# Side-chain swaps in a minibinder against a bacterial DNA polymerase

The target is a bacterial DNA polymerase, possibly just one domain of it.

Target sequence: MQAACRRARAASPVSSEAAQRGELVEQAREAAALLKGRFRAARVVLFGSLAHGAWSGHDSDVDLAVEGVCGDDYWRAWEEVEAIFGRRSVDLIALETASSSLRAAVDRYGVTL

Starting binder: SNYRRRILERIYRSLRRRMKKYGKFDEELVRREFEEIAKKFEETGDMEELKKDPQKKISAIIN

Every structure and every change in binding described here is a computer prediction, with nothing measured in the lab.

1. What happens when the binder's isoleucine 11 is changed to asparagine? Ile11, in the first helix, packs against the target's Trp75. Predicted affinity is lower than for the starting design, which remains the current lead. Asn11 only grazes target Trp78, and other contacts shift around the interface. A small polar amide is probably a poor substitute for a hydrocarbon against a tryptophan ring.

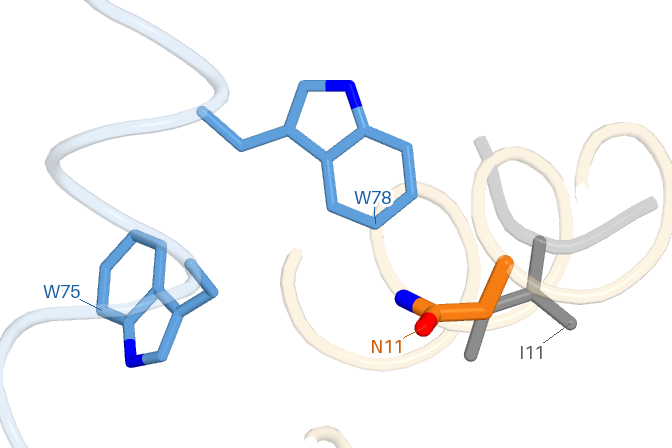
Isoleucine 11 to asparagine near target Trp75 and Trp78, with the old side chain in gray, the new one in orange and target residues in blue. Throughout, dashed lines are the polar contacts of just the one model drawn; only those that persist from model to model count as bonds in the text.

2. How does swapping leucine 50 to proline play out? Leu50 reaches target Trp75 from the binder's third helix. Predicted affinity decreases sharply, and the swap is dropped. No reliable bound arrangement emerges. Proline lacks both leucine's reach and the backbone NH that a helix uses for hydrogen bonding, so packing and fold may both suffer.

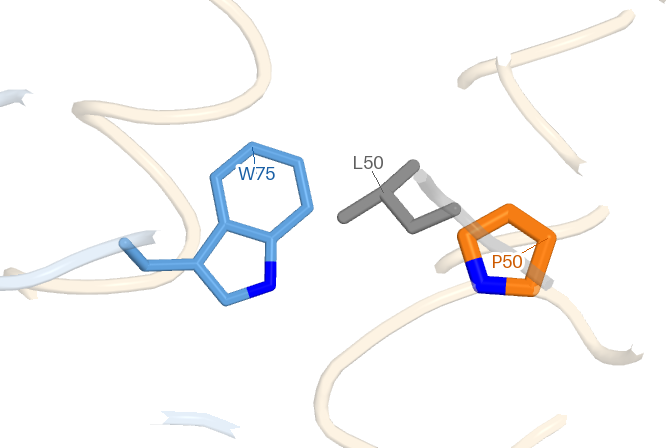
Leucine 50 to proline beside target Trp75, with the variant laid onto the earlier design's pose.

3. What does changing arginine 10 to phenylalanine do? This first-helix arginine lies against the target's Trp78, Glu79 and Glu82, forming salt bridges with the glutamates. The variant scores far below the current lead. Its placement on the target is uncertain, but a neutral ring cannot pair with acids, which is the likely cost.

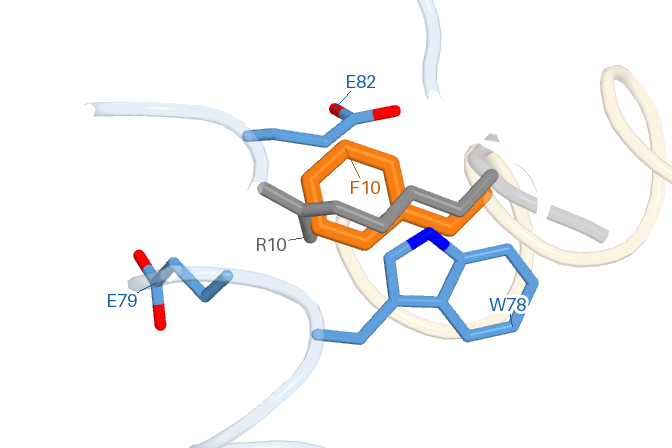
Arginine 10 to phenylalanine, with target Trp78, Glu79 and Glu82.

4. What follows from swapping glutamate 48 to threonine? Glu48, in the third helix, sits close to the like charge of target Asp72. Predicted affinity is lower, so the glutamate stays. The variant has no dependable pose, and the contacts do not explain the loss, since removing a repulsion would ordinarily be expected to help.

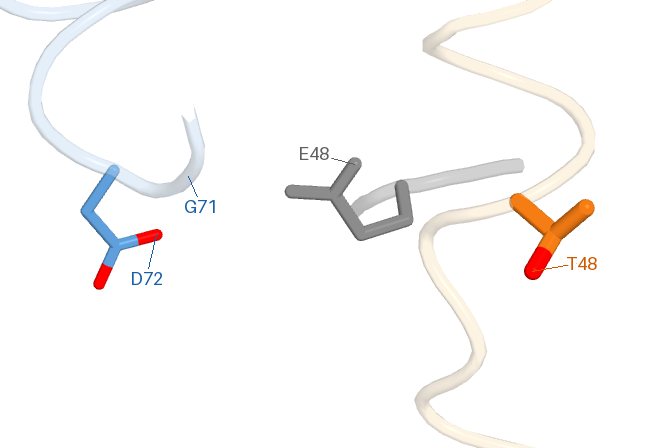
Glutamate 48 to threonine near target Gly71 and Asp72.

5. How does the binder fare with arginine 6 changed to lysine and arginine 13 to glutamate? In the first helix, Arg6 forms a salt bridge with target Glu79, and Arg13 with target Glu82. Predicted affinity decreases steeply, and neither swap is kept. The complex cannot be modelled with confidence. Placing an acid beside Glu82 is a plausible cause, though this step cannot separate the two swaps.

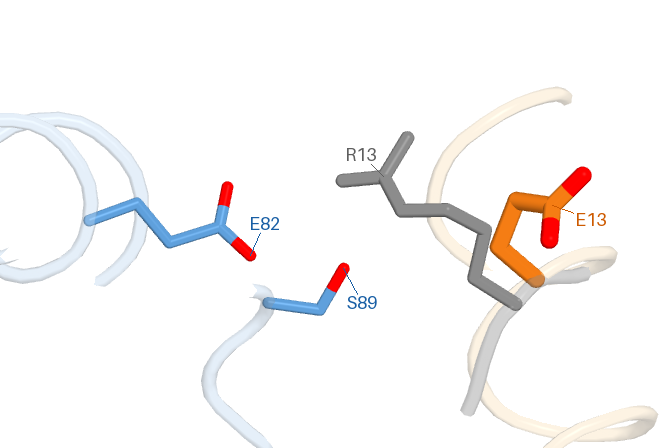
Arginine 13 to glutamate, with target Glu82 and Ser89.

6. What comes of swapping lysine 51 to methionine and serine 59 to glycine? Both are in the third helix, where Lys51 hydrogen bonds to the backbone of target Gly71 and packs on Tyr74 and Trp75, while Ser59 just brushes target Ser99. Predicted affinity is higher, and the pair becomes part of the current lead. Met51 nestles against the target's Cys70, Tyr74 and Thr97, and Gly59 makes no lasting contact. The binder's Tyr3 also engages target Asp72 and Arg76, and its Arg13 meets target Ser89. An uncharged chain may suit the largely nonpolar patch around position 51, but neither swap can take the credit alone.

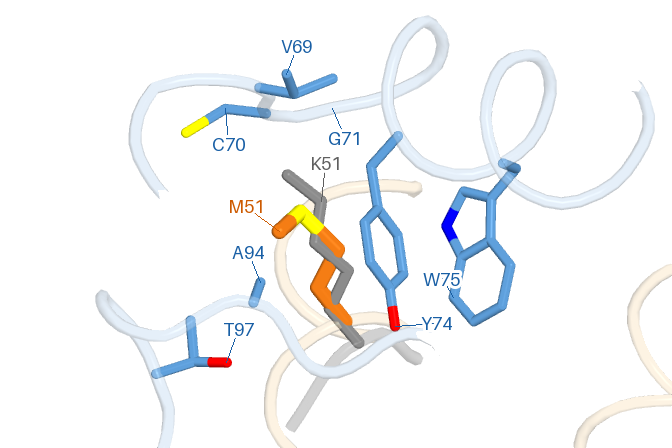
Lysine 51 to methionine among target residues including Cys70, Gly71, Tyr74, Trp75 and Thr97.

7. What if methionine 51 now becomes asparagine? Met51 rests on the target's Cys70, Tyr74 and Thr97. This version scores far below the current lead, so methionine stays. Asn51 makes only glancing contact with target Trp75. Methionine and the original lysine both have long, flexible chains that reach target Tyr74, and asparagine is probably too short and polar to do the same.

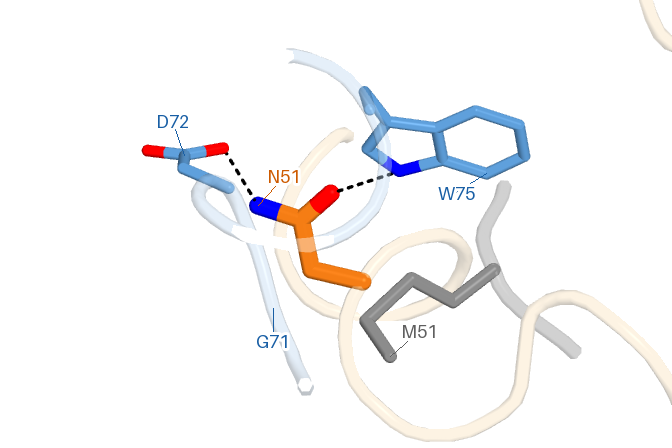
Methionine 51 to asparagine near target Gly71, Asp72 and Trp75, with the old binder laid onto the new pose.

8. What is the effect of changing arginine 10 to threonine? In the current lead, Arg10 packs on target Trp78 and Glu79 and pairs with the charges of Glu79 and Glu82. Predicted affinity is much lower, and the swap is discarded. Thr10 still touches target Trp78 but forms no salt bridges, and the binder's Tyr3, Arg13 and Met47 also lose contacts. Touching the tryptophan seems insufficient while the acids go unpaired.

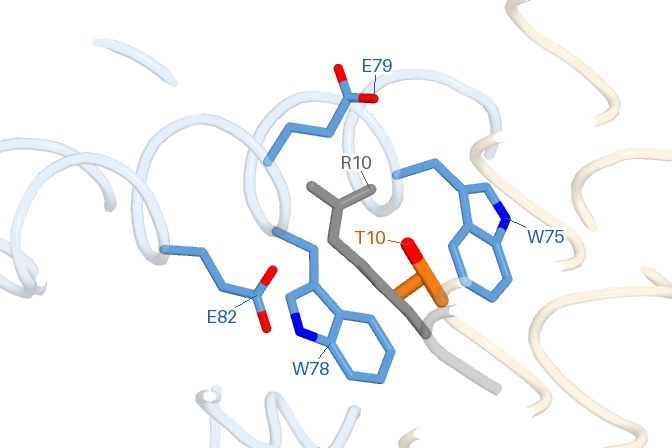
Arginine 10 to threonine, with target Trp75, Trp78, Glu79 and Glu82.

9. How does swapping arginine 10 to glycine turn out? The arginine still spans the target's Trp78, Glu79 and Glu82. A large decrease in predicted affinity follows, leaving the current lead unchanged. No trustworthy pose is found. Glycine offers neither charge nor side-chain packing, and it may loosen the helix too.

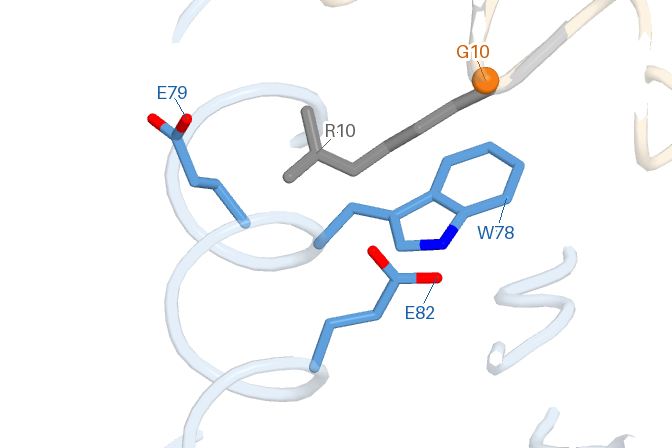
Arginine 10 to glycine by target Trp78, Glu79 and Glu82, with the variant laid onto the earlier design's pose.

10. What happens when proline 54 is changed to phenylalanine? Pro54 lies in the third helix and has no consistent contact with the target. Predicted affinity increases, and the swap is carried forward. Phe54 packs against target Trp75 and Trp78, although the binder's Arg13 slips away from target Ser89. The ring likely fills unused space beside the tryptophans, and removing proline may also steady the helix.

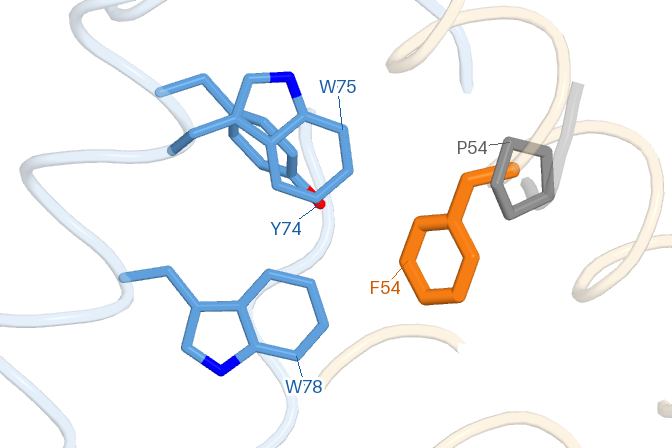
Proline 54 to phenylalanine, with target Tyr74, Trp75 and Trp78.

11. What does swapping glycine 59 to asparagine do? Gly59, near the binder's C-terminus, at most skims target Ser99. The variant scores above the current lead and replaces it. Asn59 hydrogen bonds to the backbone of target Thr97 and Ser99 and packs on Ala98 and Ser99. Elsewhere, the binder's Lys21 gains a salt bridge with target Asp63, while its Gln55 loses contact with target Tyr74 and Ile93. An amide can both donate and accept hydrogen bonds, which probably suits the exposed backbone around this target loop.

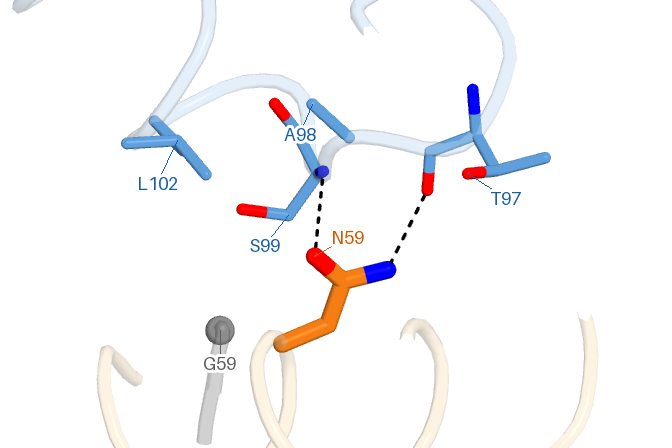
Glycine 59 to asparagine, with target Thr97, Ala98, Ser99 and Leu102.

12. What follows if asparagine 59 becomes leucine? Asn59 sits against target Ala98 and Ser99, bonded to the backbone at Thr97 and Ser99. Predicted affinity decreases, so asparagine is retained. Leu59 packs only on target Ala98, and the binder's Ile62 leaves target Leu102, though its Gln55 gains a hydrogen bond to target Thr97. Leucine is similar to asparagine in size, suggesting that the polar group matters more than bulk here.

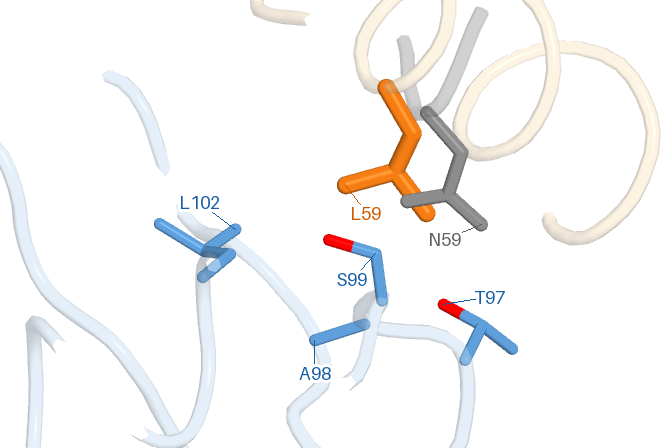
Asparagine 59 to leucine, with target Thr97, Ala98, Ser99 and Leu102.

13. How does the design respond to changing methionine 47 to histidine? Met47, in the third helix, packs on target Asp72 and Trp75, and its backbone hydrogen bonds to that tryptophan. Predicted affinity is about the same, and the current lead keeps methionine. His47 preserves these contacts and adds a hydrogen bond to target Asp72. The ring appears to cover the same surface, with the extra bond perhaps offset by the cost of shedding water.

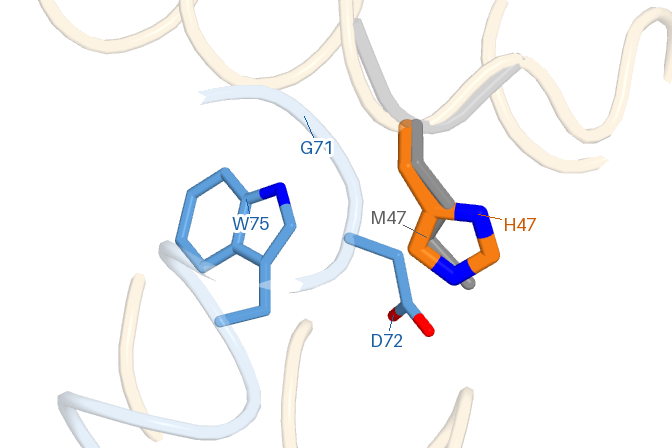
Methionine 47 to histidine near target Gly71, Asp72 and Trp75.

14. What comes of swapping glutamine 55 to methionine? From the third helix, Gln55 leans on target Thr97. Predicted affinity is higher, making this variant the current lead. Met55 spreads across the target's Ile93, Ala94, Thr97 and Ala98. In the first helix, Arg13 takes over a hydrogen bond to target Ser89 from Arg17, which gains a salt bridge with target Asp63. A greasy chain of similar length probably matches this mostly nonpolar patch better than an amide does.

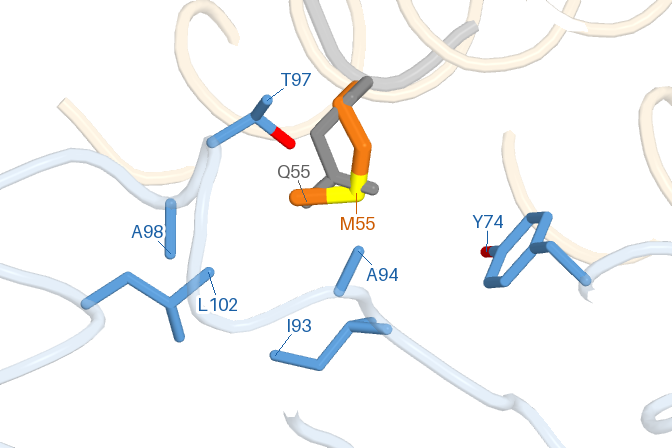
Glutamine 55 to methionine among target residues including Ile93, Ala94, Thr97 and Ala98.

15. What if arginine 10 is changed to asparagine? Arg10 continues to pack on target Trp78 and bridge to Glu79 and Glu82. The variant scores below the current lead and is set aside. Asn10 touches target Trp78 and hydrogen bonds to Glu82, but the salt bridges are gone, as is the one between binder Arg17 and target Asp63. The new hydrogen bond may soften the loss, yet every replacement so far points to a need for arginine's charge and reach.

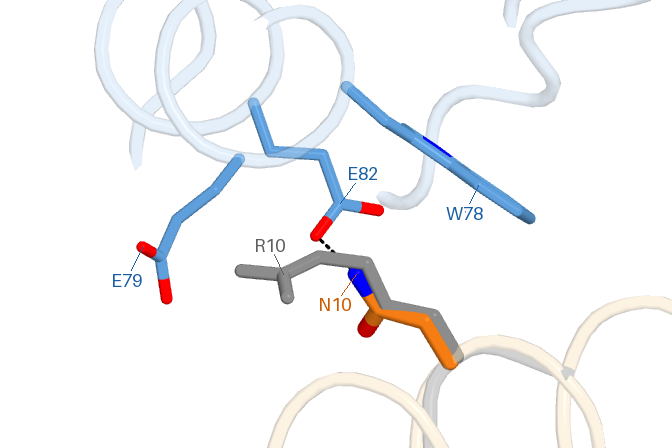
Arginine 10 to asparagine, with target Trp78, Glu79 and Glu82.

16. What is the effect of swapping arginine 17 to lysine? This first-helix arginine packs on target Asp61 and forms salt bridges with Asp61, Asp63 and Asp91. Predicted affinity is essentially unchanged, and arginine stays. Lys17 makes the same salt bridges and also packs on target Asp91. Either long, positive side chain seems to satisfy this acidic cluster.

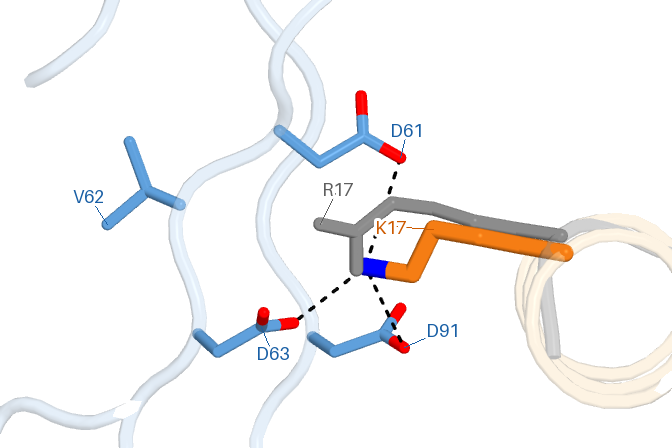
Arginine 17 to lysine, with target Asp61, Val62, Asp63 and Asp91.

17. How does changing serine 14 to threonine play out? Ser14, in the first helix, touches target Trp78 and hydrogen bonds to Asp91. The variant scores about level with the current lead and is not adopted. Thr14 stays against target Trp78 but loses the hydrogen bond, while contacts made by the binder's Arg13, Arg17 and Met47 shift. Either that bond contributes little or the other changes make up for it.

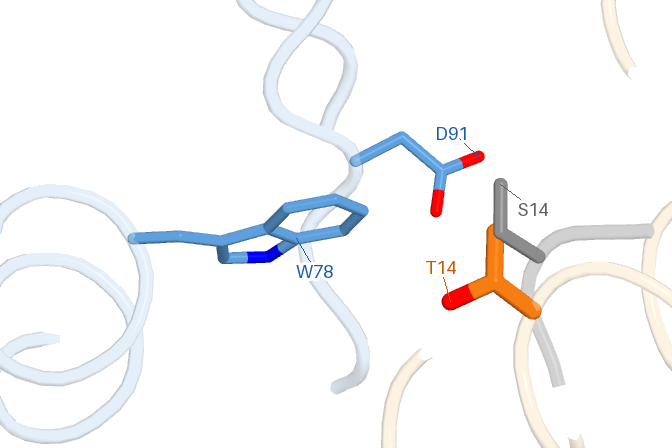
Serine 14 to threonine, with target Trp78 and Asp91.

18. What happens when methionine 47 is swapped to serine? Met47 covers target Asp72 and Trp75, with its backbone bonded to the latter. Predicted affinity is far lower, and methionine remains. The variant has no convincing bound pose. Since histidine is tolerated here, the likely problem is serine's small size rather than its polarity.

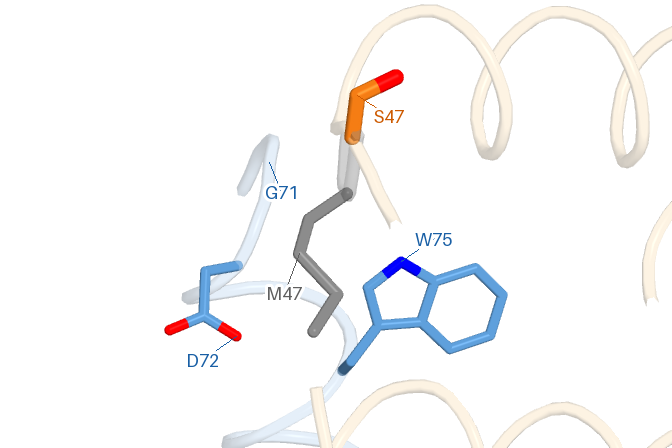
Methionine 47 to serine near target Gly71, Asp72 and Trp75, with the variant laid onto the earlier design's pose.

The best design overall is the one from step 14, with a confidently modelled interface and a predicted affinity far higher than the starting binder's. It carries lysine 51 to methionine, proline 54 to phenylalanine, glutamine 55 to methionine and serine 59 to asparagine, by way of glycine. All lie in the third helix.

Final binder: SNYRRRILERIYRSLRRRMKKYGKFDEELVRREFEEIAKKFEETGDMEELMKDFMKKINAIIN

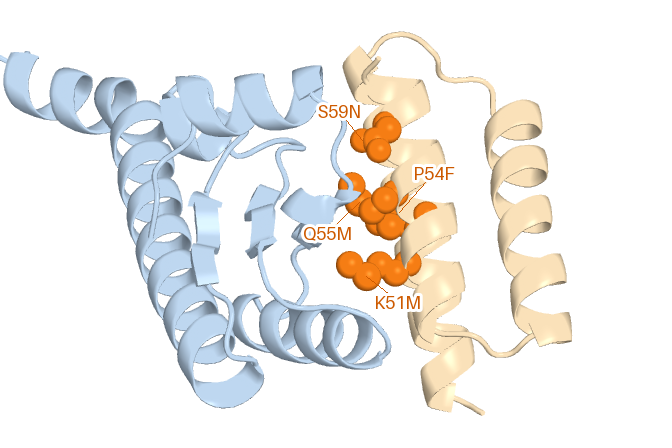
The whole final complex, with the target in pale blue, the binder in pale orange and the side chains that differ from the start as orange spheres.

Against this target, the predictions favor a binder that combines nonpolar packing with well-placed positive charge. The packing centers on the target's Tyr74, Trp75 and Trp78, met by the binder's Ile7, Ile11, Met47, Leu50, Met51 and Phe54. Position 54 benefits from an aromatic ring, and position 47 appears to need bulk, from either methionine or histidine. Further along, methionine at 55 suits the patch around target Ile93 and Ala98, and asparagine at 59 suits the backbone of target Thr97 and Ser99.

The charge comes from the binder's first helix. Arg6, Arg10 and Arg13 face target Glu79 and Glu82, while Arg17, Arg18 and Lys21 face the cluster of target Asp61, Asp63 and Asp91. Arginine is preferred to everything else tried at position 10, whereas 17 also accepts lysine and 14 takes serine or threonine.

The predictions argue against short polar side chains at binder positions 11, 47 and 51, proline at 50, leucine at 59 and neutral residues at 10. An acid at 13 is suspect, though tried only alongside another swap. They also favor glutamate over threonine at 48, despite its nearness to the target's Asp72.